# Reading a nanobody interface on a HigB toxin

The target is a HigB family toxin from a Phycisphaerae bacterium, part of a type II toxin-antitoxin system. The site is a β-sheet surface where hydrophobic side chains lie among lysines and arginines, bordered by helices and loops.

Target sequence: MNVISRKKLKAFYDATSERRRHAKAFEDWFKLCRKARWQTFQDVKALFGQTDTARDTATRRTATIFDIGGNKYRIVTLIDYLRQTVFITHVMDHAEYDRQKWKKEI

Starting nanobody: EVQLQESGGGLVQAGGSLRLSCAASGSDISDYFFGWYRQAPGKQREVVAVINHHGTADYVDSVKGRFTISRDNAKNTVYLQMNSLKPEDTAVYYCNVLVFDANSKDEWGKGTLVTVSS

Modelled complex:
Amino acid sequence: MNVISRKKLKAFYDATSERRRHAKAFEDWFKLCRKARWQTFQDVKALFGQTDTARDTATRRTATIFDIGGNKYRIVTLIDYLRQTVFITHVMDHAEYDRQKWKKEI
Amino acid sequence: EVQLQESGGGLVQAGGSLRLSCAASGSDISDYFFGWYRQAPGKQREVVAVINHHGTADYVDSVKGRFTISRDNAKNTVYLQMNSLKPEDTAVYYCNVLVFDANSKDEWGKGTLVTVSS
């Protein structure tokens, strides 16, 4: 898949020493997405079993949410399967994700 | 249905600039995300830049700081400003609507050729 952008991952995990301990997990996620050729969400879930979706019925956009570092972090994406593009919208800790402010920003 | 037409490609020397245009017709573009993509000879098509419906942009590392994606919803047009061009930027450039629904058709225009000479 085309993944845009790795800079959003680095900006997040470089922000604190605690987050930086998980840099390899974020980079391994990026590498796996770059190699993948997903056609549907089922392909995503086969590789990342903890992955979830959230759909906004008003905009018809479906976010695909990945777990990083167990229950510590979330990567929120929009995936275009036909153009083979993963757009990273947000990278957050679990507490920020649960506040759901990111839903208004996609 | 949205129809897209790329233009603005050409031959330019390294260090030069070009502005690509993506003119849309058939629908208002204000709610759509757009991407610019490029394909060099013998390589796969790759994303260059994406812009959301609010005008927020993101870029691949190889073009960040040199390329700017923008939109003018009143003109139904998306742009790619390319500065500090390098020979490795030589490709056919395509624009497309990003669709986050698996039921859409995957269609590409003819693109616009950018050739960067040393």

Numbering is sequential along each chain, with no antibody scheme applied. All structures and binding changes come from a model's predictions, not from measurements. Each variant is compared with the template, the best design so far, and all mutations are in the binder.

## H53T and D58T

How does predicted affinity respond to H53T with D58T? It falls. In CDR2, D58 hydrogen-bonds to the target's S5 and forms a salt bridge with its K8. Threonine loses both, only packing against the target's I4 and F87. Binder position 53 makes little contact either way, so D58T is the likelier cause.

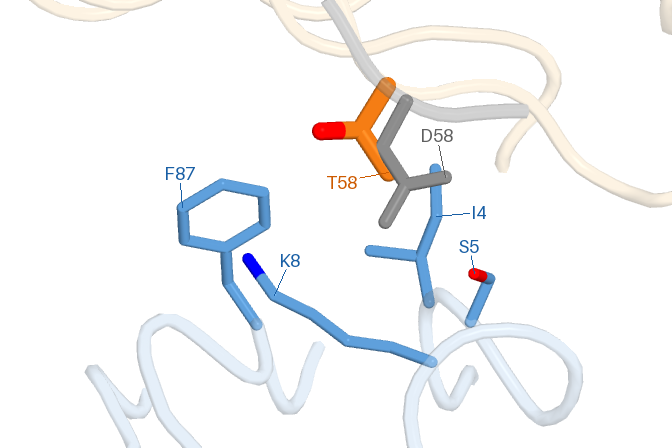
D58T beside the target's I4, S5, K8 and F87, with the old side chain gray, the new one orange and target residues blue. In every panel, a dashed line is a polar contact in that particular model; the description keeps to bonds found in a majority of the models.

## D58S and F100R

Do D58S and F100R leave predicted affinity intact? No, it drops sharply, and the model cannot place the binder reliably. Serine gives up the charge at 58. In CDR3, F100 lies against the target's R61, L78, I79 and D80, a partly hydrophobic patch where another arginine may be unwelcome.

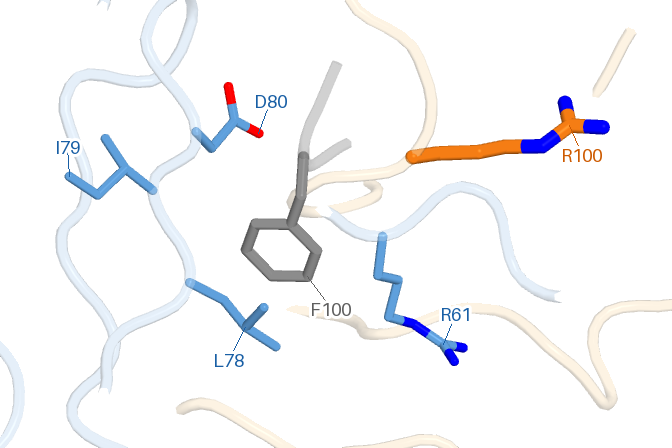
F100R, overlaid on the template's pose, with the target's R61, L78, I79 and D80.

## L98W and V99S

Would these CDR3 mutations, L98W and V99S, help or hurt the predicted interaction? They hurt badly. L98 rests on the target's D80 and T85, whereas tryptophan trades T85 for F87. Serine loses V99's backbone hydrogen bond to the target's D80. Binder D58's salt bridge also disappears, suggesting a wider shift in fit.

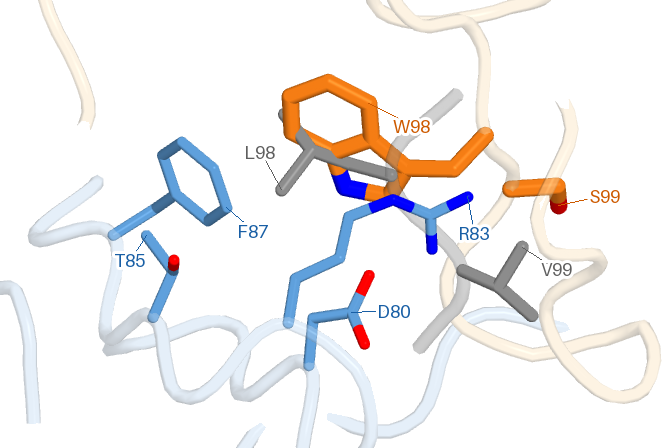
L98W and V99S near the target's D80, R83, T85 and F87.

## F33H and K105E

Were the binder to carry F33H and K105E, how would it fare? Likely worse than the template. F33, in CDR1, covers the target's R61, L78 and F87. Histidine hydrogen-bonds to R61 but leaves the two hydrophobic residues. In CDR3, E105 loses K105's backbone bond to the target's R83, so either mutation could be responsible.

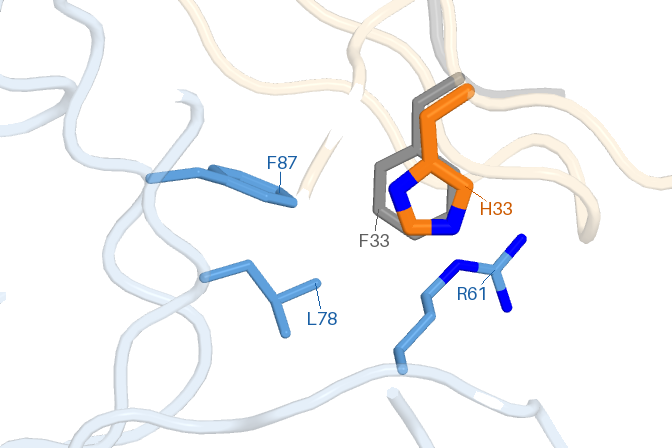
F33H with the target's R61, L78 and F87.

## D58P and D106Y

Is the D58P, D106Y variant predicted to bind better or worse? Far worse. Proline packs against the target's I4 and F87 but cannot reproduce aspartate's polar bonds. In CDR3, Y106 exchanges packing on the target's L82 for a backbone bond to R83, while binder K105 loses its own.

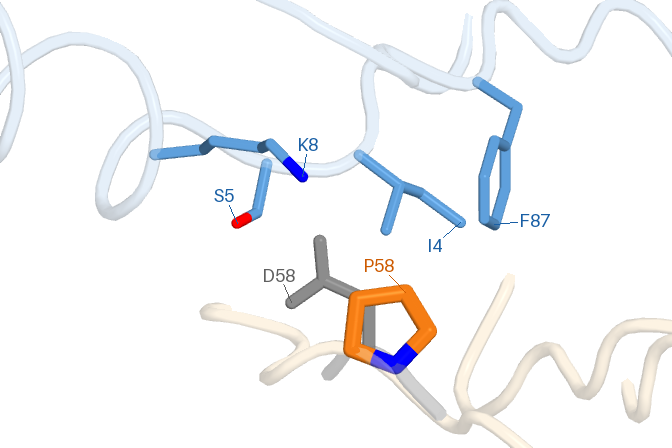
D58P with the target's I4, S5, K8 and F87.

## F33K and F100K

What do F33K and F100K do to predicted affinity? It falls steeply, with no dependable pose. Both rings contact the target's L78 and R61. Two lysines would plausibly sacrifice hydrophobic packing while crowding positive charge around that arginine.

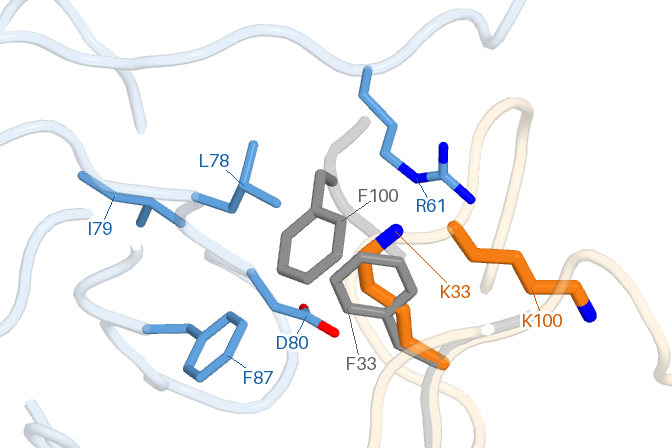
F33K and F100K, overlaid on the template's pose, with the target's R61, L78, I79, D80 and F87.

## D58L and V99I

Does predicted affinity survive D58L and V99I? No, it drops heavily, and the binder's placement is uncertain. Isoleucine adds only a little bulk where V99 bonds to the target's D80. Leucine is the more drastic change, unable to pair with the target's S5 or K8.

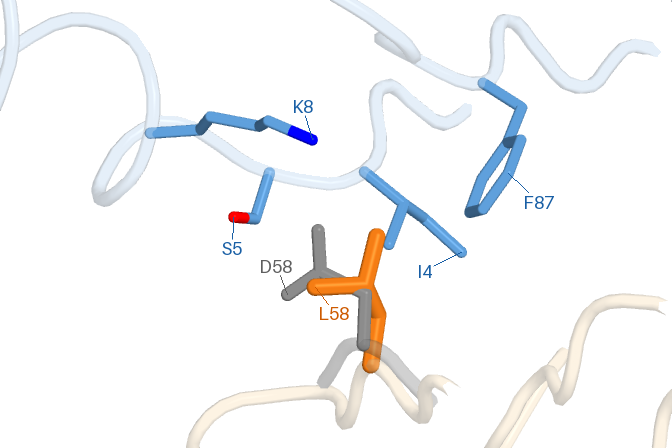
D58L with the target's I4, S5, K8 and F87.

## F33V and D58L

Do F33V and D58L help or hurt in the model? They hurt greatly, leaving no trustworthy pose. Position 58 again loses its polar group, and valine is probably too short to span the target's R61, L78 and F87 as phenylalanine does.

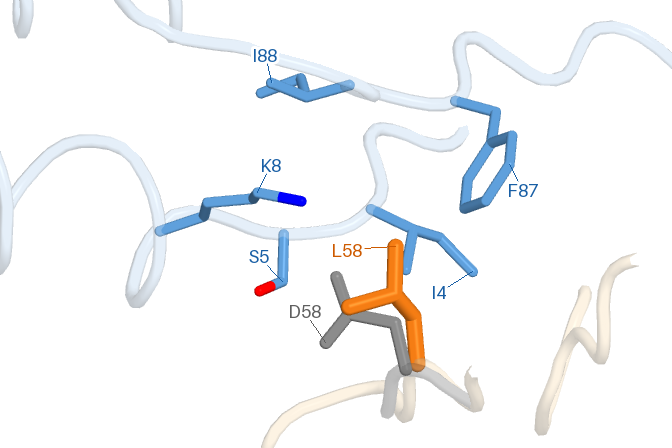
D58L with the target's I4, S5, K8, F87 and I88.

## V50E and Y59V

How would a binder with V50E and Y59V compare? Likely far worse, and its docking is unresolved. Both lie in CDR2, where Y59 only grazes the target but V50 sits on the target's I4 and F87. Burying a carboxylate there would presumably be costly, even on a basic protein.

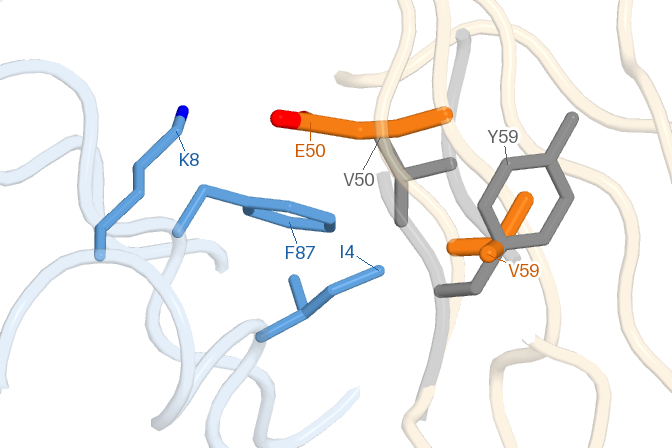
V50E and Y59V near the target's I4, K8 and F87.

## F33Y and D106A

Should F33Y with D106A bind better or worse? Better, by the prediction, and this becomes the template. Tyrosine preserves the ring's packing on the target's R61, L78 and F87. Alanine replaces D106's contact with the target's L82 by a backbone bond to R83. Binder N96 and K105 lose their bonds to that arginine, while F100 gains a backbone bond to the target's T62. CDR3 seems to resettle, but neither mutation can be credited alone.

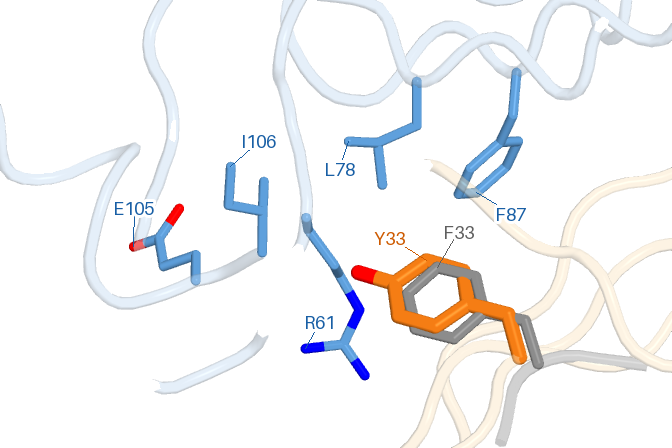
F33Y with the target's R61, L78, F87, E105 and I106.

## N52T and A102S

Which way does predicted affinity move with N52T and A102S? It rises, and both mutations are carried forward. N52, in CDR2, merely brushes the target's E105, whereas threonine packs on its F87, perhaps helped by the methyl group. In CDR3, S102 makes a slight new contact with the target's L82. Binder D101 takes over from F100 in bonding to the target's T62.

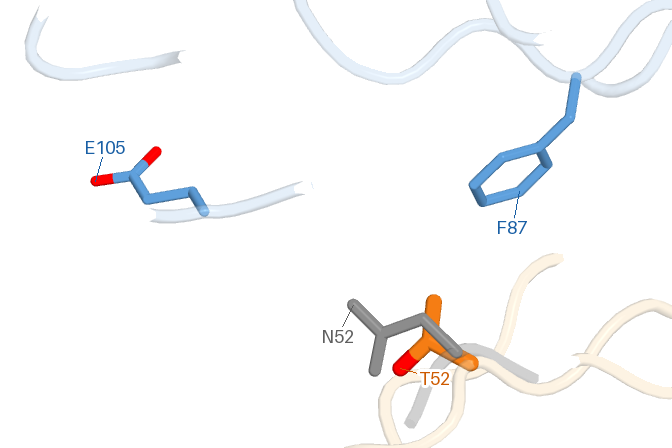
N52T with the target's F87 and E105.

## Y33I and Y59R

Is predicted affinity preserved with Y33I and Y59R? No, it drops a long way. Isoleucine keeps contact with the target's R61 but loses L78 and F87, suggesting that hydrophobicity without a ring's reach is insufficient. Position 59 stays peripheral, though neighboring D58 loses its salt bridge to the target's K8.

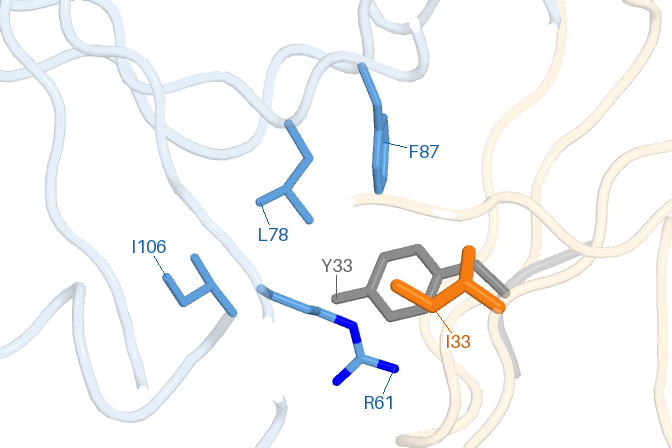
Y33I with the target's R61, L78, F87 and I106.

## D58Y and F100N

Would D58Y and F100N help or hurt modelled binding? They hurt considerably. Tyrosine packs on the target's I4 and F87 without bonding to S5 or K8. Asparagine retains only the target's R61 from F100's patch. With both regions changed, the cost cannot be apportioned.

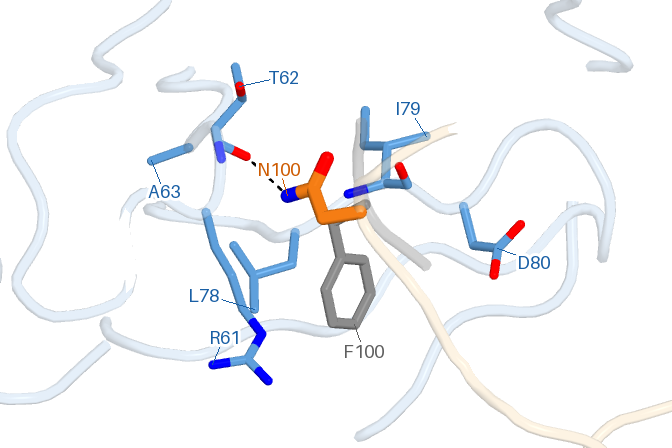
F100N with the target's R61, T62, A63, L78, I79 and D80.

## D101G and S104R

Were CDR3 to carry D101G and S104R, how would the binder do? Likely on par with the template, which stays. Glycine loses D101's salt bridge to the target's R55 and hydrogen bond to T62, while R104 only skims the target's L82 and R83. These bonds may contribute little, unless the arginine somehow compensates.

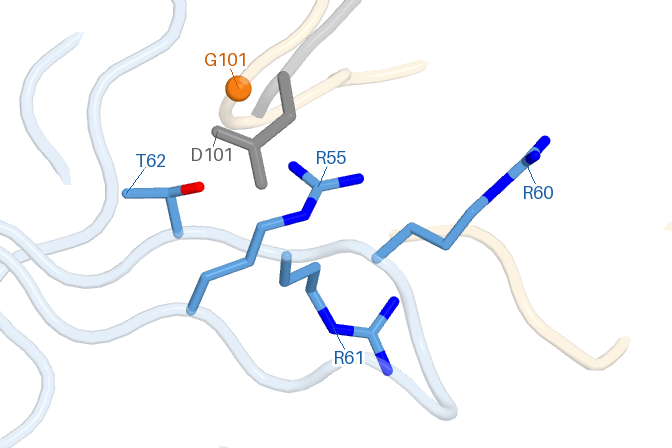
D101G with the target's R55, R60, R61 and T62.

## D58R and Y59R

Would D58R with Y59R bind better or worse in the model? Worse. R58 packs against the target's I4, K8 and F87, but puts positive charge beside K8, probably turning attraction into repulsion. R59 hardly engages, and binder D101 lets go of the target's T62.

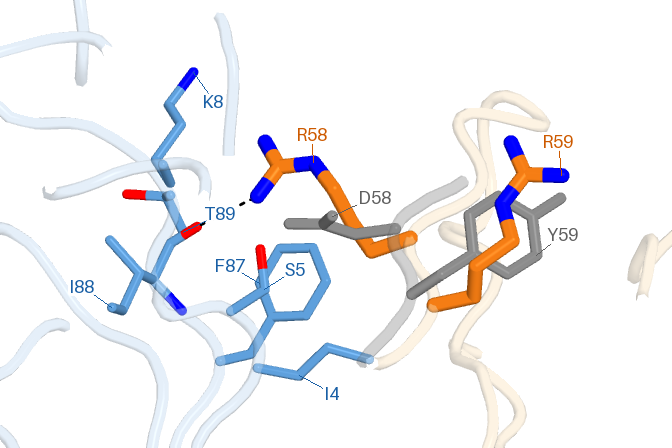
D58R and Y59R near the target's I4, S5, K8, F87, I88 and T89.

## L98I and K105G

What happens to predicted affinity with L98I and K105G? It falls sharply. Isoleucine still meets the target's D80 but loses T85, and position 105 stays marginal. These small contact changes hardly explain so large a loss; altered branching or glycine's flexibility may reshape CDR3.

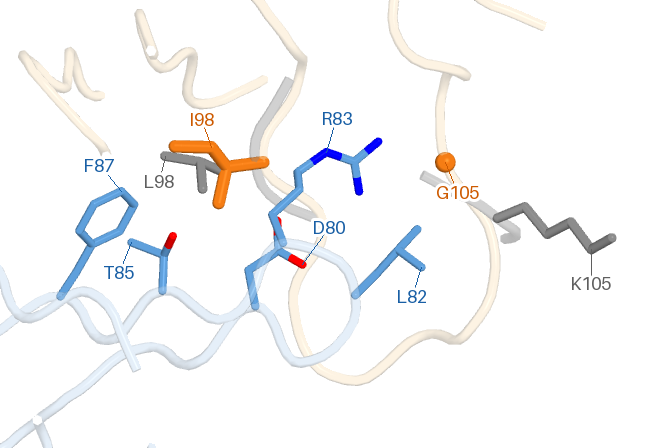
L98I and K105G near the target's D80, L82, R83, T85 and F87.

## F100V and S104N

Do F100V and S104N leave predicted affinity intact? Yes, roughly, and the template stays. Valine makes no lasting contact in place of F100's packing, and N104 only grazes the target's L82 and R83. The ring therefore seems dispensable here, so the earlier losses involving position 100 may reflect polar replacements or their companion mutations.

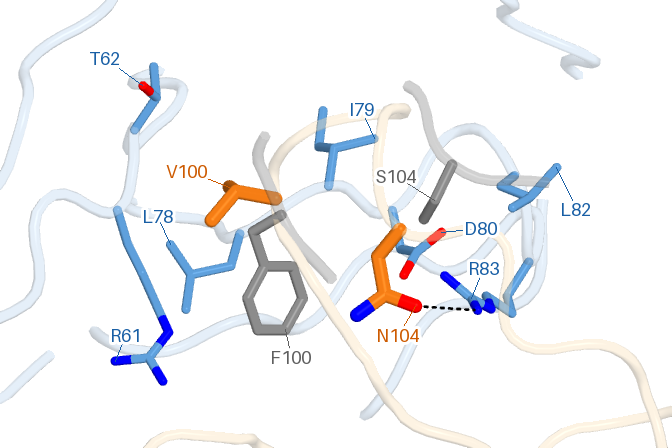
F100V and S104N near the target's R61, T62, L78, I79, D80, L82 and R83.

## D58K and Y59I

Are D58K and Y59I expected to help or hurt? They hurt severely. Lysine touches the target's I4 and F87, but loses the bond to S5 and brings a like charge close to K8. Isoleucine, like Y59, makes little contact, pointing again to position 58.

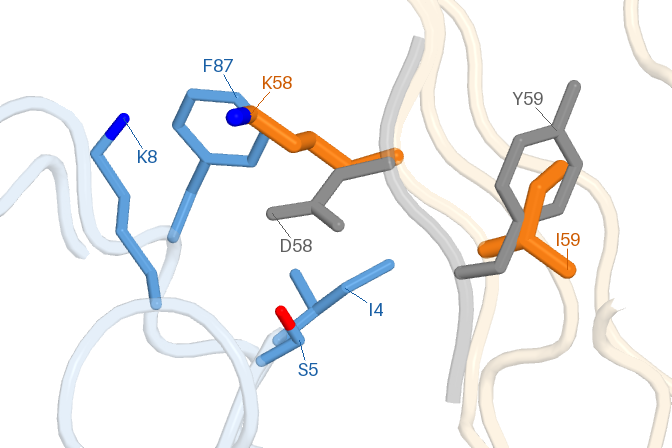
D58K and Y59I near the target's I4, S5, K8 and F87.

## H54R and V99G

How would the binder fare with H54R and V99G? Likely better than the template, and both are kept. In CDR2, H54 has no stable contact, whereas arginine reaches the backbone of the target's K104. Glycine retains the bond to the target's D80, which needs no side chain. Binder F100 now packs on the target's F87, and A106 regains its bond to R83. The longer arginine, a more flexible CDR3, or both could account for the gain.

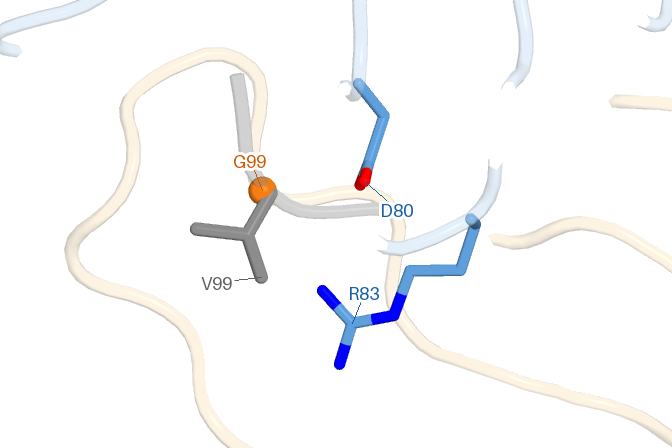
V99G with the target's D80 and R83.

## The resulting design

The best design carries F33Y, N52T, H54R, V99G, A102S and D106A. Its interface is confidently modelled, and its predicted binding is far better than the starting nanobody's.

Final sequence: EVQLQESGGGLVQAGGSLRLSCAASGSDISDYYFGWYRQAPGKQREVVAVITHRGTADYVDSVKGRFTISRDNAKNTVYLQMNSLKPEDTAVYYCNVLGFDSNSKAEWGKGTLVTVSS

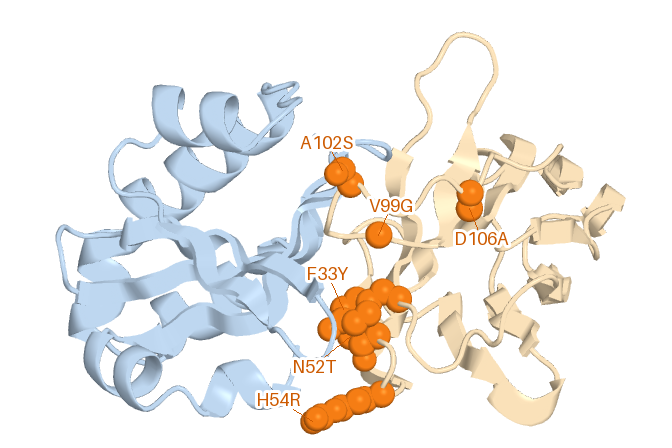
The final complex, with the target pale blue, the binder pale orange and side chains that differ from the start as orange spheres.

## What this target wants

The predictions favor covering the target's I4, L78 and F87 with an aromatic ring at binder position 33, a small hydrophobic residue at 50 and threonine at 52. They also favor aspartate at 58, facing the target's S5 and K8. Every variant replacing it fares worse, although each carries a second mutation.

In CDR3, the favored arrangement has leucine at 98 against the target's D80 and T85, with backbone bonds from binder V97, G99 and A106 to the target's D80 and R83. Arginine at binder position 54 adds a bond at the rim. Positions 100, 101 and 104 tolerate some change.

The predictions argue against losing the ring at 33, burying charge at 50, putting positive charge at 58, reshaping 98 and, less certainly, placing polar side chains at 100.